User: The site in question features a tryptophan on a strand of an acyl-CoA thioester hydrolase of the YbgC/YbaW family, from Akkermansia. The binder is a nanobody.

Target: MNENYPCMPFVRTRQVAFHDTDASGVAHFTRLLCLVEEVEHEYLRSRGLEVLSPDCGWPRVHVEVDYSSSAGLGDWLSIELSLGHVGTSSLEWKFAVFHSERPVMQGRYVVVRVGRGGKPQAISEAEKECLISGFSKEGNACK

Starting nanobody: QVQLVESGGGLVQPGRSLRLSCAASGYTISYVLSAWYRQAPGKQRELVASIFPDDSTKYADSVKGRFTISRDNGKNTVYLQMNSLKPEDTAVYYCNVGGRAYWGQGTQVTVSS

Predicted complex (target, then binder):
């Protein structure tokens, strides 16, 4: 049960809502990805970083997901988020989603930093430190 | 960083009660599920009770009606009230927060005449 994490994950618990499901009561796979995105946005805000503004955006450019089992209406999902590679203007997010101990899905996605006009923009060293430190055992507040 | 410290275990007679506590530091438990697991000697660890962010709960059949999980978000602490204890409840009890992510070191509960 105890997993060996190279960094401490950021974890949230979310419930599958009616609007996440199709007619069978099963969560649509894209809605599960939206739950992961909500957790990413919570992390960014918790570090004092912007999710979206005229000068900041994080469009997705790559997504890989493996689905292991379904989730139904009312299920409580544990969403584990961690940071992978941090590039000059990109971030790799890794995620795993569980219902109790049963794997539902896992994967990674890459976002790129854009500035005004949607142009690529470097992530500052201060921002990189804020992003990375939230996953370290010695983590510091970045506000 | 994140620490979960269980307390409240001990040796008690059958039919008595114990209250376990799990104090969390370095992580806010109100955002995630919390659970109690137990492991008896030679057995696999089993889920006993869960509490979710909306305060809904779930229990193993073997403890329903006898055990109550609760949470105090202000103290960042999860509790397990164990009533009508039986010898088969003897185990090390572990606090879990965030699903697989964080585990306490465990507290021994022994129910013996």
């Amino acid at each position: 049960m105890n997993e060996n994490y190279p960094c401490m994950p950021f974890v949230r618990t979310r419930q599958v809502a009616f609007h996440d499901t199709d007619a069978s009561g099963v969560a649509h796979f894209t809605r599960l990805l939206c739950l992961v995105e909500e957790v990413e946005h919570e992390y960014l805000r918790s570090r004092g970083l912007e999710v979206l503004s005229p000068d900041c955006g994080w469009p997705r450019v790559h997504v890989e997901v493996d689905y292991s089992s379904s989730a139904g209406l009312g299920d409580w999902l544990s969403i584990e988020l961690s940071l992978g590679h941090v590039g000059t203007s990109s971030l790799e997010w890794k995620f795993a989603v569980f219902h109790s101990e049963r794997p539902v899905m896992q994967g990674r996605y890459v976002v790129v930093r854009v500035g005004r006009g949607g142009k690529p923009q470097a992530i500052s060293e201060a921002e990189k430190e804020c992003l990375i430190s939230g996953f370290s055992k010695e983590g510091n507040a970045c506000k | 960083q994140v620490q979960l410290v269980e307390s409240g275990g001990g040796l008690v007679q059958p039919g008595r009660s114990l209250r376990l506590s799990c104090a969390a530091s370095g992580y806010t438990i109100s955002y995630v599920l919390s659970a109690w697991y137990r492991q008896a000697p030679g057995k696999q660890r089993e889920l006993v009770a869960s509490i979710f962010p909306d305060d809904s709960t779930k229990y193993a059949d073997s403890v329903k009606g006898r055990f109550t999980i609760s949470r105090d978000n202000g103290k960042n602490t999860v509790y397990l009230q164990m009533n009508s204890l039986k010898p088969e409840d003897t185990a090390v009890y572990y606090c879990n927060v965030g699903g697989r992510a964080y585990w306490g070191q465990g507290t021994q509960v022994t129910v013996s005449s």

How do they meet?

Advisor: The structures and binding outcomes here are all computed, not measured. Numbering is sequential along each chain, with no antibody scheme. The binder's CDR2 rests on that tryptophan, target W76. CDR1 lies along the target strand V11 to T13, and CDR3 reaches target M8, P9, E80 and F98.

User: Binder D54 packs on target W76, while binder Y102 packs on M8 and hydrogen-bonds to the P9 backbone. Determine whether binding rises after D54→V/Y102→F.

Advisor: No, predicted binding falls steeply, and the starting design stays. The mutant has no reliable pose. It loses both a carboxylate and a hydroxyl, so neither change can be blamed alone.

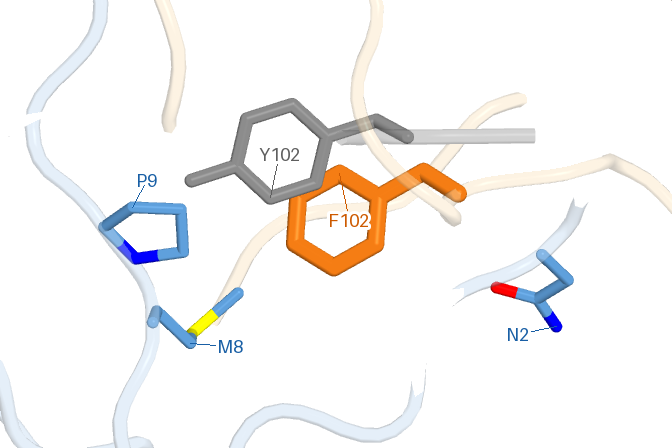
Y102→F is overlaid on the earlier pose near target M8 and P9, with the old side chain gray, the new one orange and target residues blue. Each close-up shows one of several predicted models, with close polar atoms joined by dashes; some don't hold up in repeat predictions, and the text doesn't count them.

User: Binder A101 only grazes target P9, V11 and E80, next to Y102 on M8 and P9. Before I order A101→Y/Y102→L, does it hurt binding?

Advisor: No, it is predicted to help, and this becomes the best design so far. Y101 packs on P9 and E80, and L102 keeps the M8 contact. The hydrogen bond to P9 goes, as does one from binder Y27 to the V11 backbone. The new ring plausibly fills space that alanine leaves empty, though the two changes share the credit.

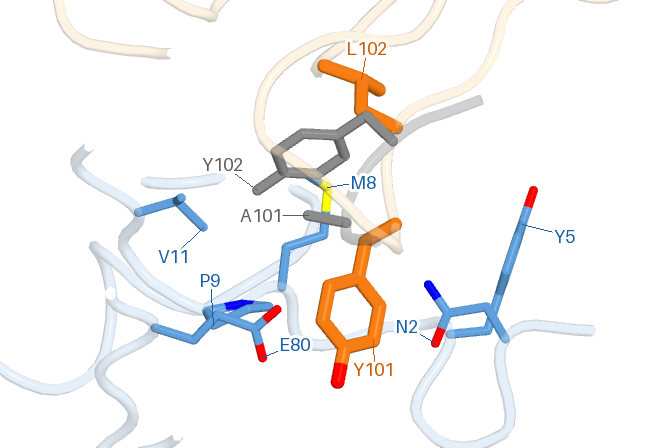
A101→Y/Y102→L is shown with target M8, P9, V11 and E80.

User: Binder F52 packs on target W76. Classify the effect of F52→Y on binding.

Advisor: Decreased, in the prediction, so F52 stays. Tyrosine still packs on W76, and the contacts don't explain the drop.

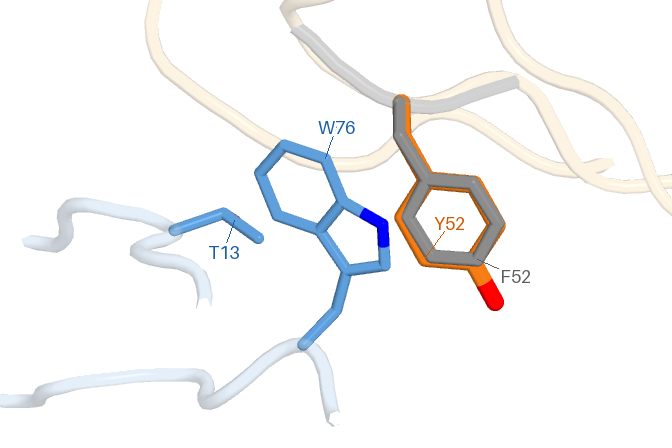
F52→Y is shown with target T13 and W76.

User: Binder V32 packs on target V11 and R12. Could V32→Q cost some grip?

Advisor: Yes, the predicted grip loosens greatly, and V32 stays. No convincing complex emerges. A compact, branched hydrophobe probably fits against this strand better than a longer, polar side chain.

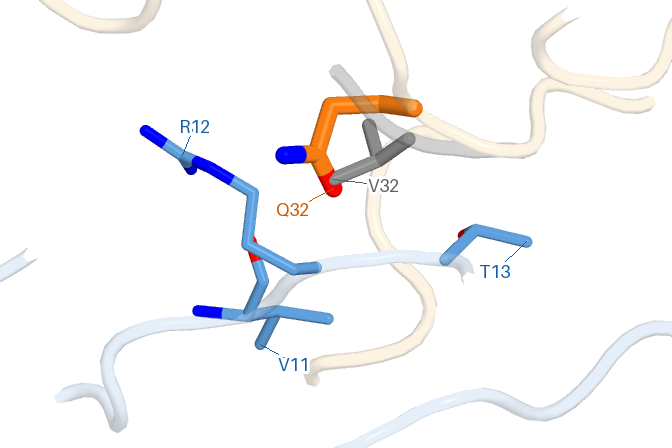
V32→Q is overlaid on the earlier pose beside target V11, R12 and T13.

User: Binder Y101 lies against target P9 and E80. What's Y101→P likely to do to binding?

Advisor: Likely diminish it severely, with no dependable pose, so Y101 is kept. Proline removes the aromatic ring and also restricts the backbone, and either could unsettle CDR3.

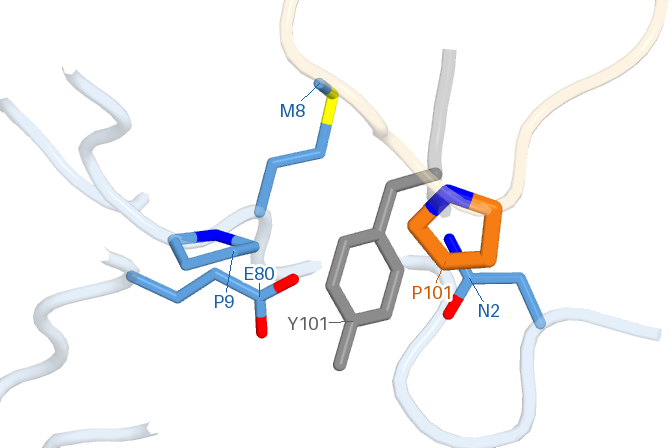
Y101→P is overlaid on the earlier pose near target M8, P9 and E80.

User: Binder R100 forms a salt bridge with target E80 and packs on F98, beside Y101 on P9 and E80. Does binding rise after R100→K/Y101→N?

Advisor: No, it is predicted to fall sharply, and the pair is dropped. The model cannot place this mutant with confidence. Lysine keeps the charge but lacks arginine's flat guanidinium group, and asparagine offers less packing surface than tyrosine. Either loss could be responsible.

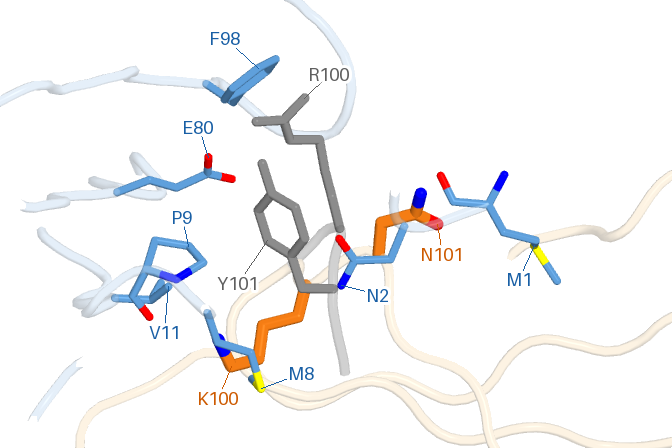
R100→K/Y101→N is overlaid on the earlier pose near target P9, E80 and F98.

User: Take R100 alone, with its contacts to target E80 and F98. Before R100→G goes on the order sheet, does it hurt?

Advisor: Yes, predicted binding suffers badly, so R100 stays. Again there is no trustworthy pose. Glycine can neither pair with E80 nor cover F98, and it makes the loop more flexible. This suggests that the arginine is an anchor.

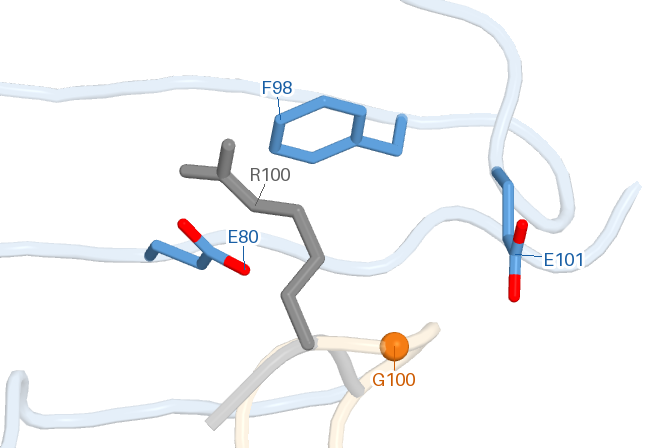
R100→G is shown with target E80, F98 and E101.

User: Binder L33 packs on target T13 and hydrogen-bonds to it through its own backbone. How would you classify L33→E?

Advisor: Predicted binding is increased, and E33 joins Y101 and L102 in the best design so far. The backbone hydrogen bond survives, while the packing on T13 disappears. Leucine's packing seems dispensable, but glutamate gains no new partner, so the contacts leave the improvement unexplained.

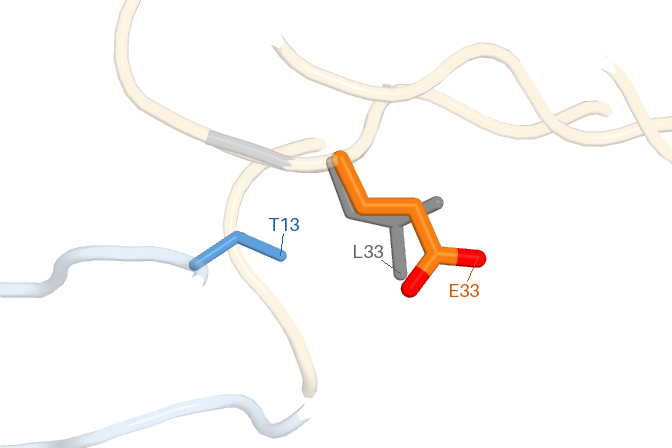
L33→E is shown with target T13.

User: With E33 in place, binder F52 still sits on target W76. Could F52→Y weaken the grip in this setting?

Advisor: No, the modelled grip stays about as before, and F52 is retained. Tyrosine again packs on W76. Across the two backgrounds, the extra hydroxyl brings no predicted benefit, and its cost is inconsistent.

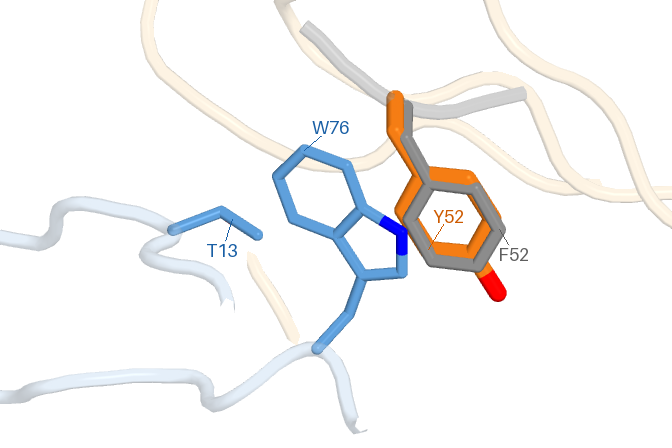
F52→Y is shown beside target T13 and W76.

User: Binder S56 just brushes target W76. What's S56→N likely to do?

Advisor: Likely diminish binding, so S56 stays. Asparagine makes no lasting contact with the target. A small residue may suit this edge of CDR2, although losing such a faint contact is a thin explanation.

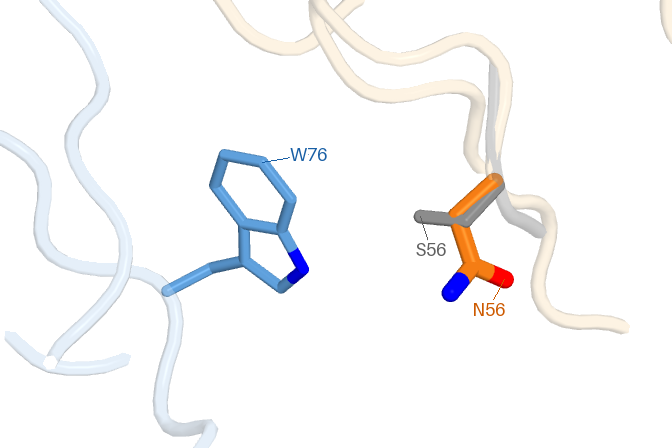
S56→N is shown with target W76.

User: Binder Y31 packs on target R12 and shares a backbone-to-backbone hydrogen bond with T13. Determine whether binding rises after Y31→E.

Advisor: No, predicted binding stays roughly flat, and Y31 remains. Glutamate keeps both contacts. An acid beside an arginine might look attractive, but no salt bridge appears.

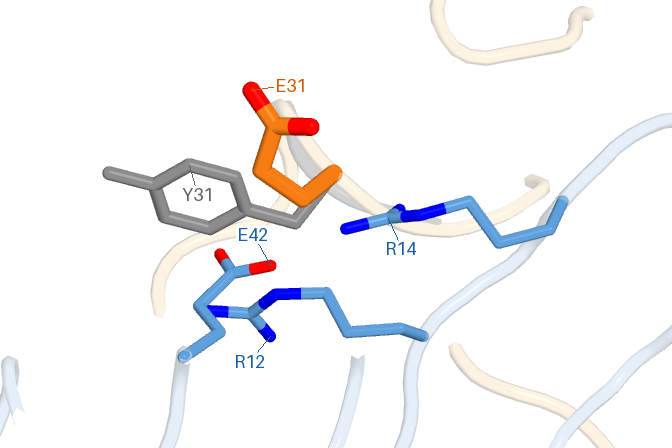
Y31→E is shown with target R12, R14 and E42.

User: Binder D54 packs on target W76, and L102 on M8. Before I order D54→E/L102→M, does it hurt binding?

Advisor: Yes, binding is expected to suffer heavily, so neither change is kept. M102 still packs on M8, but E54 has no stable target contact. Binder Y27 also leaves M8, where it sits in the best design so far, and regains its hydrogen bond to the V11 backbone. The longer acid may fit poorly against W76. Both mutants that replace D54 fare badly, but both also alter position 102, so the cause remains open.

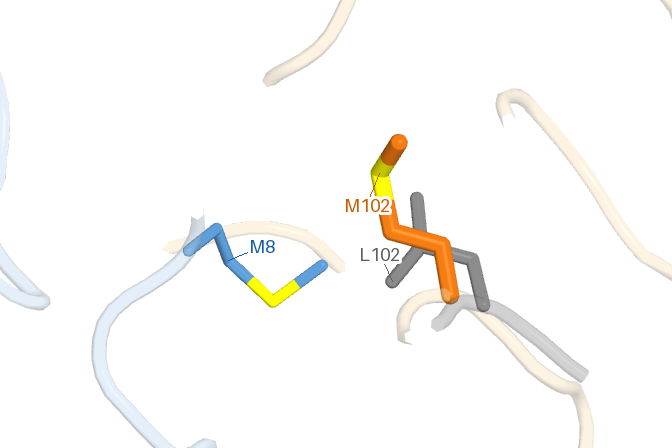
L102→M is shown with target M8.

User: Back to binder Y31, with its packing on target R12 and backbone bond to T13. Classify Y31→S.

Advisor: Essentially unchanged in the prediction, and Y31 stays. Even serine preserves both contacts. Since an aromatic, an acidic and a small polar residue all behave alike, this position probably contributes mainly through its backbone.

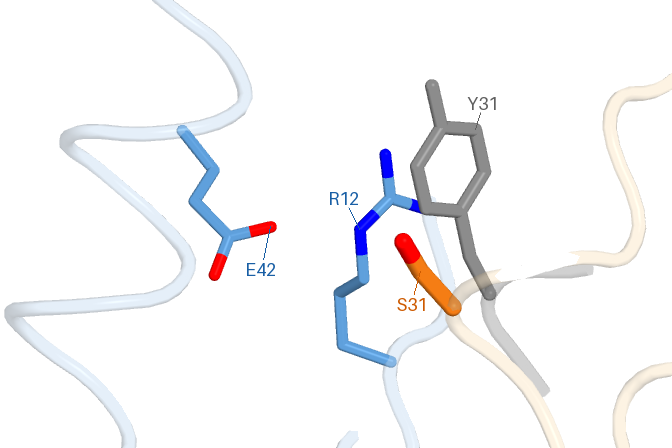
Y31→S is shown with target R12 and E42.

User: Binder G98 lightly touches target V11 and S78. Could G98→F cost some grip?

Advisor: Yes, the computed grip loosens drastically, and G98 is kept. No credible pose is found. There may be no room for a side chain here, or the loop may need backbone angles that glycine adopts most easily.

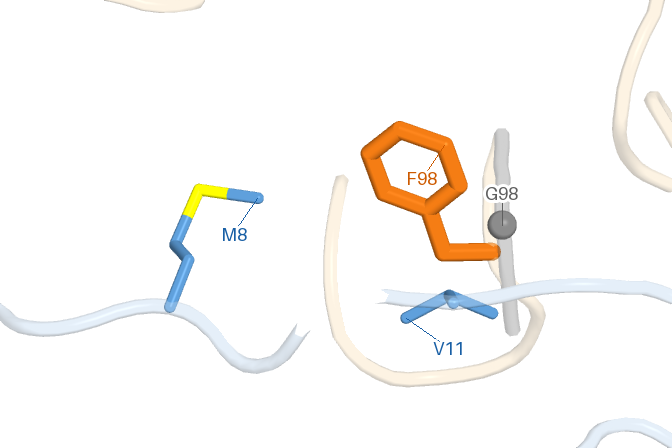
G98→F is overlaid on the earlier pose near target M8 and V11.

User: Its neighbor, binder G99, makes only glancing contact with target S78. What's G99→H likely to do?

Advisor: Likely diminish binding, so G99 stays. Histidine packs on M8 and V11 and hydrogen-bonds to the P9 backbone. However, the pose shifts, and binder Y27 loses M8 while Y101 loses P9 and E80. The new contacts seem to come at the expense of more useful ones.

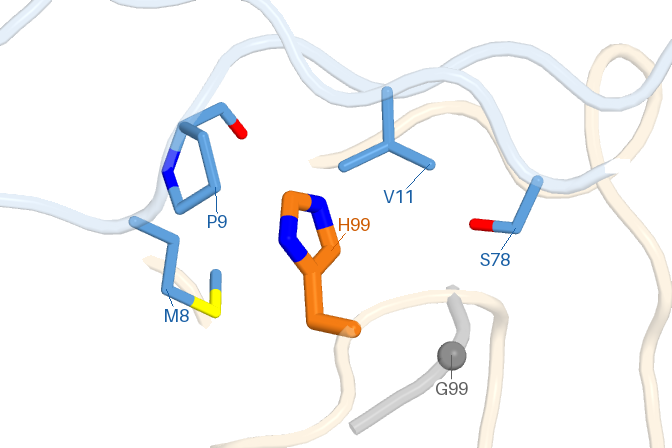
G99→H is shown with target M8, P9, V11 and S78.

User: Binder Y27 packs on target M8, and G98 skims V11 and S78. Does binding rise after Y27→L/G98→T?

Advisor: No, predicted binding falls a long way, and both changes are discarded. The pose is too uncertain to read contacts from. The result fits a need for glycine at 98, as with phenylalanine, but removing the Y27 ring could also contribute.

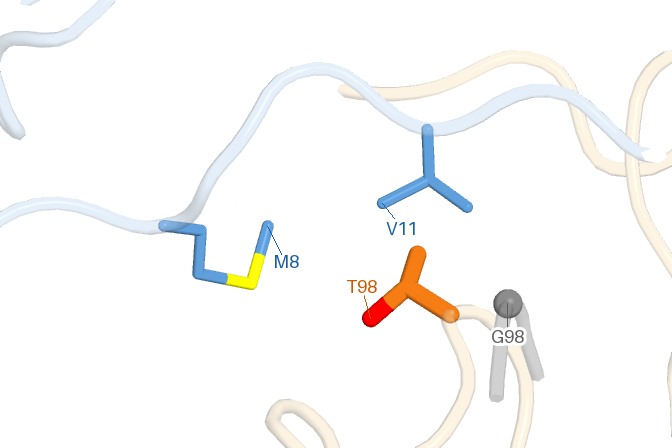
G98→T is shown with target M8 and V11.

User: Which design is best overall, and what does this target want?

Advisor: The best carries L33→E/A101→Y/Y102→L. It is predicted to bind far better than the starting design, with a confidently modelled interface in which Y101 also hydrogen-bonds to target E80.

Final nanobody: QVQLVESGGGLVQPGRSLRLSCAASGYTISYVESAWYRQAPGKQRELVASIFPDDSTKYADSVKGRFTISRDNGKNTVYLQMNSLKPEDTAVYYCNVGGRYLWGQGTQVTVSS

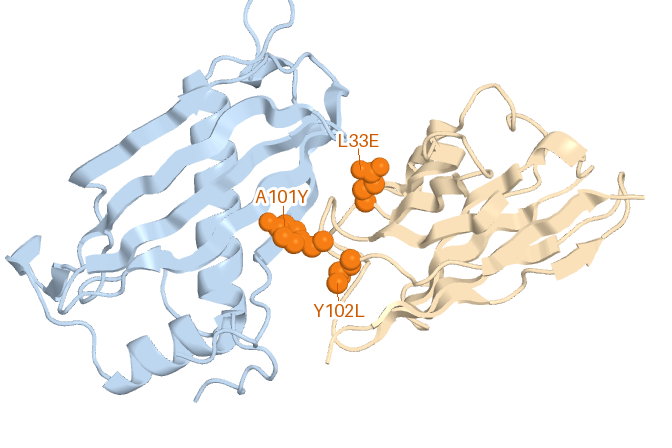
The whole final complex is shown with the target pale blue, the binder pale orange and the side chains that differ from the start as orange spheres.

In CDR3, the predictions favor arginine at binder 100, pairing with target E80 and covering F98. Beside it they favor tyrosine at 101 on P9 and E80, together with leucine at 102 on M8, which binder Y27 also touches.

Along the target strand V11 to T13, they favor backbone hydrogen bonds from binder 31 and 33, with a compact valine at 32 between them. Position 31 tolerates varied side chains, and 33 does better with glutamate than leucine. On target W76, they favor keeping binder F52, P53 and D54, with serine at 56, although P53 is never varied and D54 never alone.

The predictions argue against stripping the side chain from 100, putting proline at 101 or glutamine at 32, and adding bulk to the glycines at 98 and 99, even where that bulk makes new contacts.